# Designing a minibinder against a Halomonas S24 family peptidase

The target was an S24 family peptidase from Halomonas, possibly just one domain of the full protein.

Target sequence: MAPAPQLQGMCPEISWVQAGQWAEVCHVELDPESVNWYPRPPSASEQTFVLRVVGESMIPEYSPGTLIYVDPEKSAETGKDVIAVMTDTGEATFKRFIEEPGAGKMLKALNPAWKDPYLPINGNCRVIGVVVADMRMR

Starting 65-residue minibinder: MSALRRAVLEAVAILFEYGASPAARRAVRRVVRRRLGDDGDFDVRLREFPDGRYSVEFRLRFRPR

In silico complex, binder last:
């Protein structure tokens, strides 16, 4: 008899404000009955959480309303999409991580119409997690 | 929670565990029928990227009469 499958966990949808809190304490308080829960993707850590995309900085790849799974235990690599928290404001932002030899680390907005698409990383923000899945209703 | 939400969550769990195989699609259709009845159907696409990332798209379809 094959062993029972491992219990697949659920990931809570949190707010962007709560994502900023994640950066400080690696925890947010949740009311389990009021939070939307989503099945955890394969290989995603137990700390994975869900955000609902707002704004247009990451179109066309991620339109507003798209759900993104963010795994705080994954390391940023060039081409991965990440959540970073601005050191001065505590606000969470969603961008593509880029590291170029000689140019250093940057965050990039994917929207080709974005006015200032690149933000160098130099102590001004902290990457808190990597997007490992997305989900949308069309 | 609504029947649609329950169907979506169960379908996502199936797709994350088994991929977008024909068997997984059959299991998703059974969930849709059980939760939404024979009047509902939805299309689901799961994409796994080379770097291990997943993308899931759902579209609810009404059967034409």
């Amino acid at each position: 008899m094959a062993p029972a499958p491992q219990l697949q966990g659920m990931c809570p949808e949190i707010s962007w404000v709560q994502a900023g809190q994640w950066a400080e304490v690696c925890h947010v308080e949740l009311d389990p009955e009021s939070v939307n829960w989503y099945p955890r993707p394969p290989s995603a850590s137990e700390q994975t959480f869900v955000l609902r995309v707002v704004g247009e900085s990451m179109i066309p790849e991620y339109s507003p309303g798209t759900l993104i799974y963010v795994d705080p235990e994954k390391s940023a690599e060039t081409g991965k999409d990440v959540i970073a928290v601005m050191t001065d404001t505590g606000e969470a932002t969603f961008k593509r991580f880029i590291e170029e030899p000689g140019a250093g680390k940057m965050l990039k907005a994917l929207n080709p119409a974005w006015k200032d698409p690149y933000l160098p990383i130099n102590g001004n923000c902290r990457v808190i997690g990597v997007v490992v899945a997305d989900m949308r209703m069309r | 929670m609504s029947a649609l939400r329950r169907a979506v969550l169960e379908a996502v769990a199936i797709l994350f565990e088994y991929g977008a195989s024909p068997a997984a699609r059959r299991a998703v259709r059974r969930v849709v029928r059980r939760r939404l009845g024979d009047d509902g159907d939805f299309d689901v696409r799961l994409r796994e990227f080379p770097d291990g990332r997943y993308s899931v798209e759902f579209r609810l379809r009404f059967r034409p009469r």

The site had two parts. Target residues N36 to P42 lay against the binder's first helix, while the target strand from V132 to R138 paired with the binder's second strand through backbone hydrogen bonds.

All structures and effects here were computed, and none was checked by experiment. Replacements always refer to the binder, and each variant was compared with its parent, the best design up to that point.

## Variant 1

With L9->V and R53->S, the design was expected to be a weaker binder. On the helix, V9 kept leucine's contact with target Y38 and added P39. On the strand, S53 still touched target V132 but lacked arginine's hydrogen bond to Y62 and salt bridge to D134. That loss was a plausible cause, though the paired replacements could not be separated.

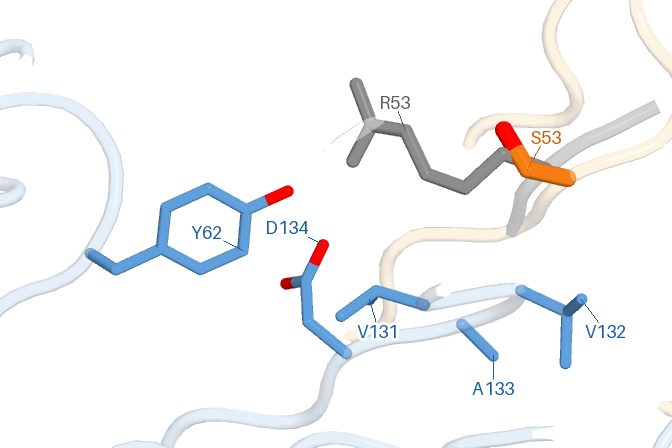
Binder R53->S near target Y62, V132 and D134, with the old side chain gray, the new one orange and target residues blue. The close-ups each come from a single predicted structure, whose polar contacts are dashed; the text follows the consensus of the predictions, so the two can differ.

## Variant 2

R5->S left predicted binding about the same. This helix arginine had rested against target N36 and hydrogen-bonded to the W37 backbone, whereas serine made no lasting contact. Those interactions apparently contributed little, and the parent stayed.

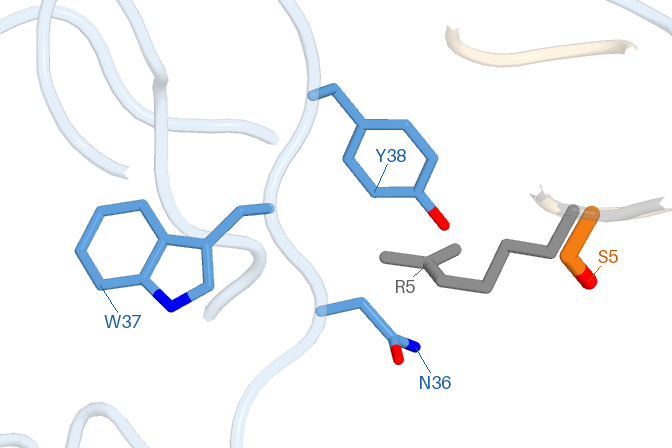
Binder R5->S beside target N36, W37 and Y38.

## Variant 3

A13->I together with E57->D gave a weaker predicted binder. I13 met target P39, as alanine had. D57 kept the salt bridge to target R138 but lost glutamate's contact with R136. Elsewhere, binder V8 reached target M137, and binder R59 approached the like-charged R138. Either replacement could have been responsible.

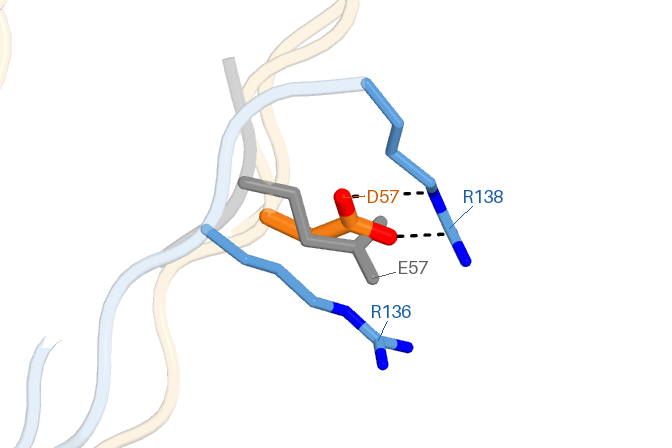
Binder E57->D with target R136 and R138.

## Variant 4

The variant carrying L9->M and E57->I was expected to be a far weaker binder. M9 gave up leucine's contact with target Y38 and only grazed M10, W37 and P39. I57 still lay against target R136 but could not form the R138 salt bridge. Both the helix and the strand had therefore lost an interaction.

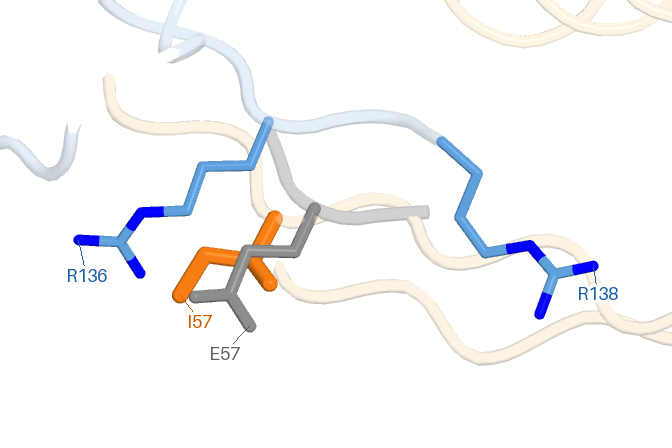
Binder E57->I next to target R136 and R138.

## Variant 5

E17->K made no real difference to predicted binding and was not kept. Neither side chain at this helix position engaged the target consistently, which probably explained why reversing the charge was tolerated. Binder R59 again moved near target R138.

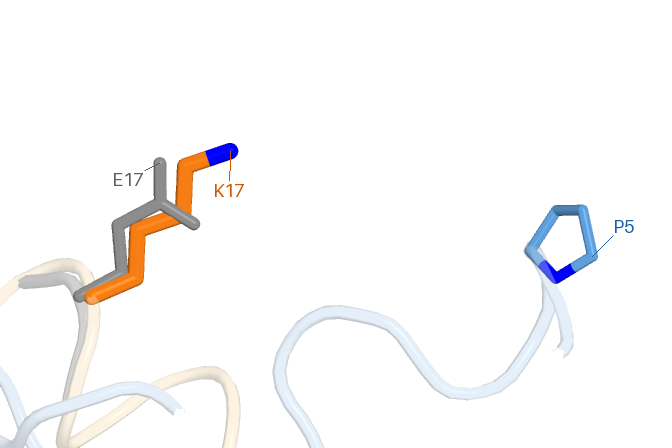
Binder E17->K with target P5.

## Variant 6

A13->V alone produced a weaker predicted binder. Valine touched target P39 just as alanine did, and binder L4 gained contact with target M137, so no lost interaction explained the result. Together with the isoleucine in variant 3, it suggested that a larger, branched side chain fitted poorly between the helix and this proline.

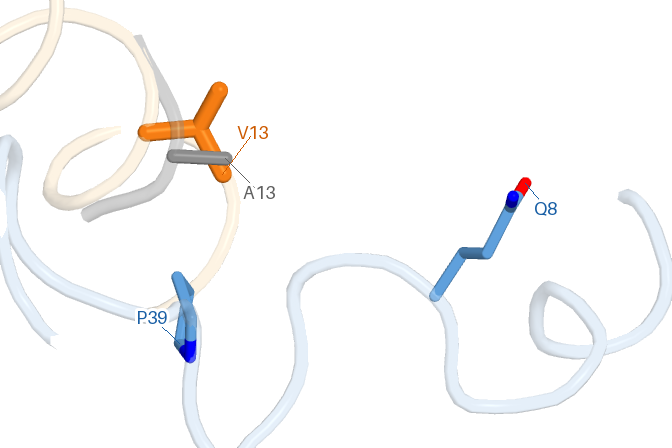
Binder A13->V near target Q8 and P39.

## Variant 7

After L60->A, the design was expected to bind about as well as the parent, which was retained. This strand leucine had no consistent target contact, and alanine only brushed target R138. A large side chain seemed unnecessary here.

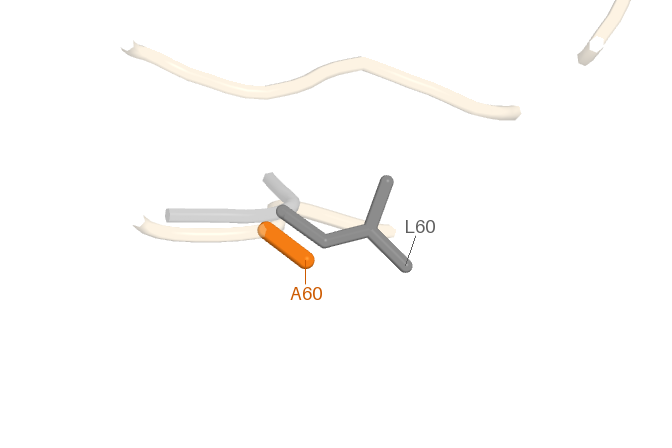
Binder L60->A, with no target residue close enough to draw.

## Variant 8

Combining R53->E and V56->L gave a far weaker predicted binder. The complex could not be modelled reliably, so the new contacts were unknown. In the parent, R53 formed a salt bridge with target D134, and V56 lay against target M135 within the paired strands. Glutamate could have repelled D134, or leucine could have crowded the pairing.

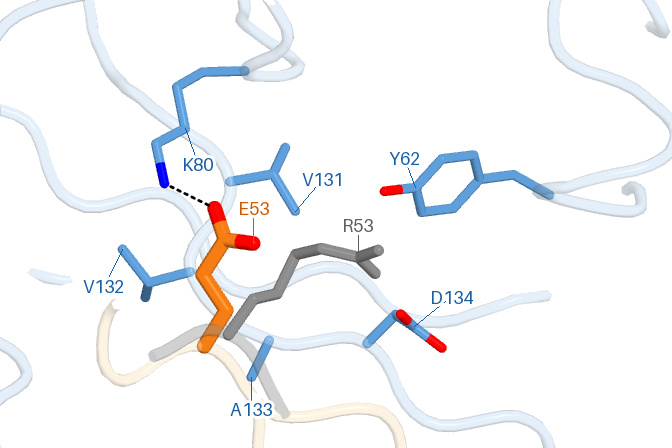
Binder R53->E near target Y62, K80, V132 and D134.

## Variant 9

A weaker binder was also expected from R53->T with E57->D. Threonine kept contact with target V132 but, like serine earlier, lost the bonds to Y62 and D134. D57 retained the R138 salt bridge without touching R136. Binder V8 gained contact with target M137, while binder R5 lost its hydrogen bond to target W37. The pattern pointed toward a need for arginine at 53, without isolating it.

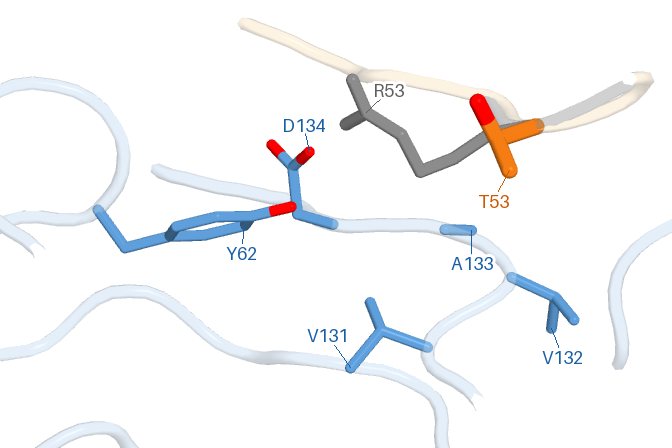
Binder R53->T with target Y62, V132 and D134.

## Variant 10

V8->S was expected to make a stronger binder and became the new parent. Both valine and serine only skimmed target M137, but the surroundings shifted. Binder L9 now met M137, and binder R59 lay against target R138. Meanwhile, binder R5, E57 and F58 lost side-chain contact with target N36, R136 and M135, respectively. The smaller residue may have let the helix settle differently, though these mixed changes offered no clear explanation.

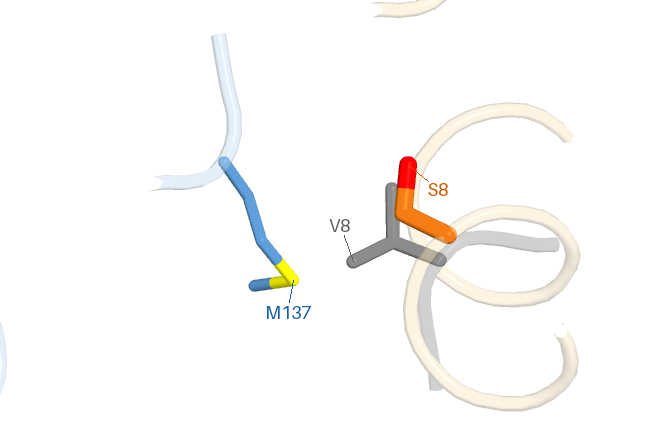
Binder V8->S beside target M137.

## Variant 11

With V56->T and E57->S, the prediction was for a far weaker binder. No dependable arrangement of the complex emerged. Threonine put a hydroxyl where valine had met the hydrophobic target M135, and serine removed the charge that paired with target R138. Either could have undermined the strand interface.

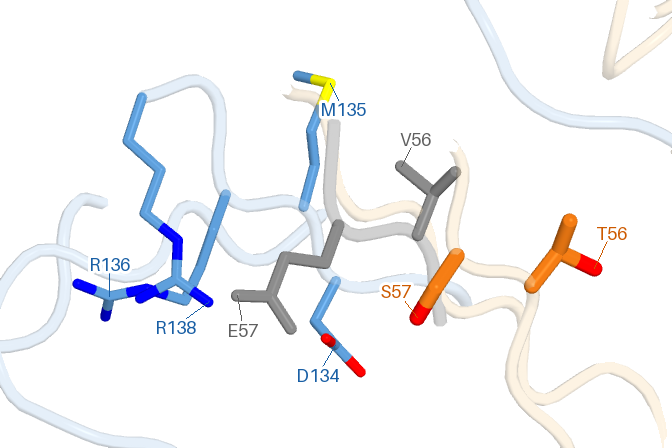
Binder V56->T and E57->S, laid onto the parent's pose, with target D134, M135, R136 and R138.

## Variant 12

S8->G plus F58->L yielded a weaker predicted binder. G8 stayed in marginal contact with target M137, and L58 preserved the backbone hydrogen bonds to target R136 and R138. Binder R59 lost its contact with R138. Glycine tends to destabilize helices, which might have mattered, but it was not tested alone.

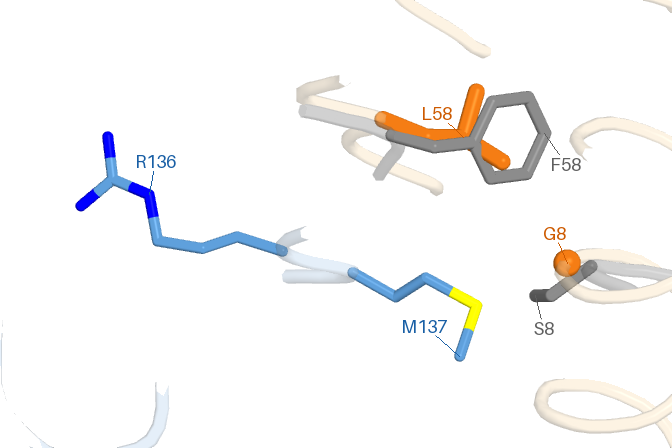
Binder F58->L and S8->G near target R136 and M137.

## Variant 13

The pair V56->K and L60->I was expected to give a far weaker binder. The binder adopted a different pose, in which neither new residue held on to the target. V56 had touched target M135 and made backbone hydrogen bonds to D134 and R136, while L60 in this parent bonded to the R138 backbone. Since alanine had been tolerated at 60, a charged lysine at the hydrophobic position 56 was the likelier culprit.

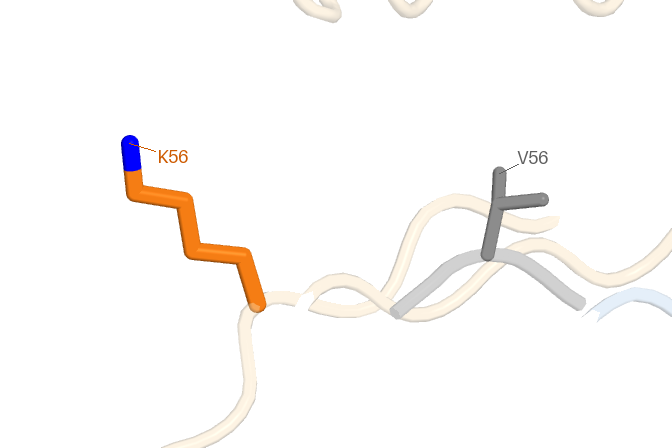
Binder V56->K, with the old binder laid onto the new pose and no target residue close enough to draw.

## Variant 14

E57->D with F58->L gave a stronger predicted binder, and both were carried forward. The shorter D57 kept the salt bridge to target R138, and L58 kept the backbone bonds to R136 and R138. Binder S8 also sat more firmly against target M137, perhaps because the smaller strand residues made room. Both replacements had appeared in losing variants, so the partner replacements there may have been at fault, or the benefit depended on this combination.

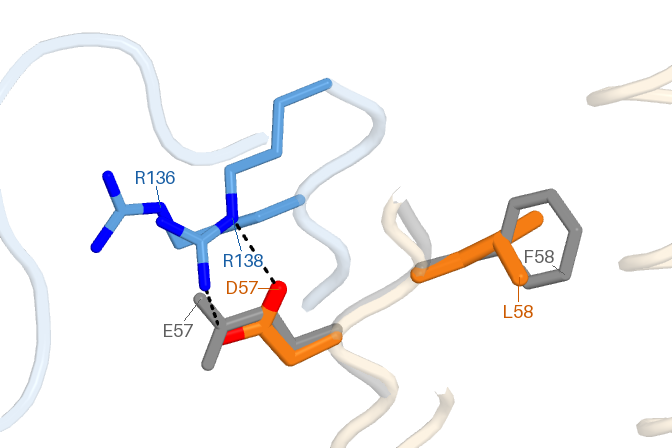
Binder F58->L and E57->D with target R136 and R138.

## Variant 15

S55->H by itself was expected to make a far weaker binder. Histidine still hydrogen-bonded to target D134 and also pressed against it. Binder V56 gained contact with target M135, while binder S8 lost M137. These changes hardly accounted for so large a drop, but the bulky ring may have strained the strand pairing.

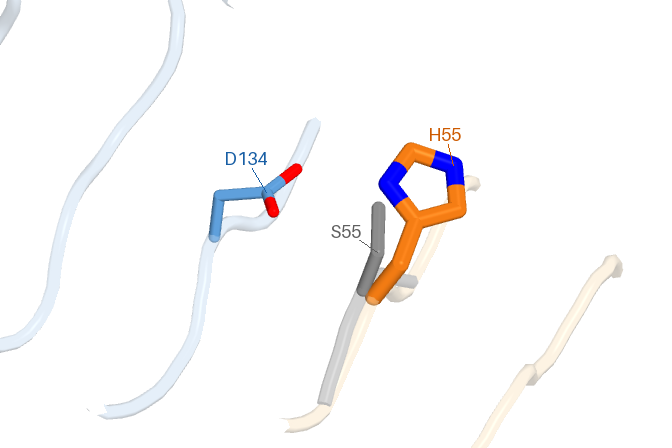
Binder S55->H beside target D134.

## Variant 16

Predicted binding was essentially unchanged by Y54->F, so tyrosine stayed. Phenylalanine kept the contact with target P42 and the backbone hydrogen bonds to V132 and D134. The tyrosine hydroxyl thus appeared dispensable.

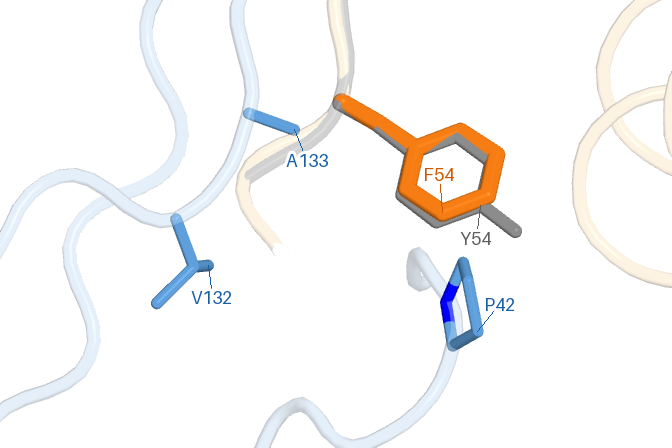
Binder Y54->F near target P42, V132 and A133.

## Variant 17

L4->R was expected to produce a stronger binder and was kept. Leucine, near the start of the helix, had made no persistent target contact. Arginine reached the backbone of R138, the last residue of the target sequence, and formed a hydrogen bond that plausibly anchored this end of the helix. Binder R5 lost its hydrogen bond to target W37, which had already looked expendable in variant 2.

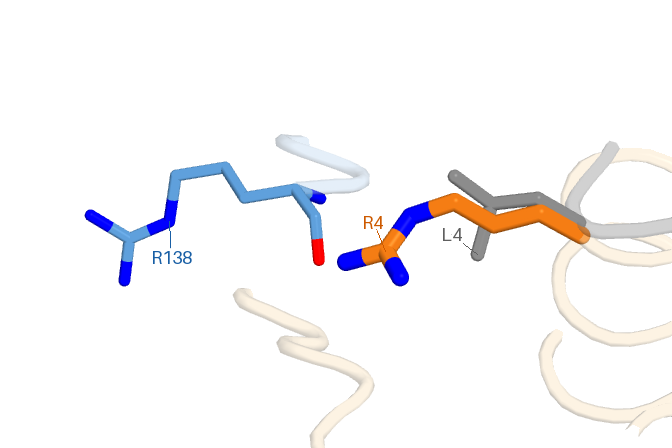
Binder L4->R with target R138.

## What the target wants from a binder

The best design came from variant 17 and carried L4->R, V8->S, E57->D and F58->L. It was expected to be a far stronger binder than the starting design, and its interface was modelled with confidence.

Final sequence: MSARRRASLEAVAILFEYGASPAARRAVRRVVRRRLGDDGDFDVRLREFPDGRYSVDLRLRFRPR

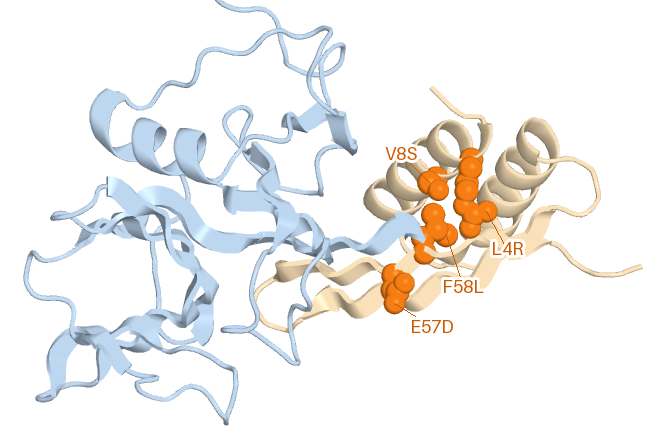
The final complex, with the target pale blue, the binder pale orange and side chains that differ from the start shown as orange spheres.

The predictions favored a binder strand, from Y54 to L60, paired backbone to backbone with target V132 to R138. Along it, they favored arginine at 53 facing target E61, Y62 and D134, an aromatic ring at 54 against P42, a small serine at 55, valine at 56, and an acid at 57 for target R136 and R138. Aspartate at 57 did best alongside leucine at 58. The evidence for 53, 56, 57 and 58 came only from paired replacements.

On the helix, binder L9, V12, A13 and F16 covered a largely hydrophobic surface formed by target Y38, P39, P41, P42, Y69, M135 and M137, although V12 and F16 were never varied. The predictions favored alanine at 13, serine at 8 and an arginine at 4 that reached the target's R138 backbone. Positions 5, 17 and 60 tolerated the single replacements tried.

The changes to avoid, on these predictions, were branched residues at 13, histidine at 55 and, less certainly, replacing R53 or V56 or removing the negative charge at 57.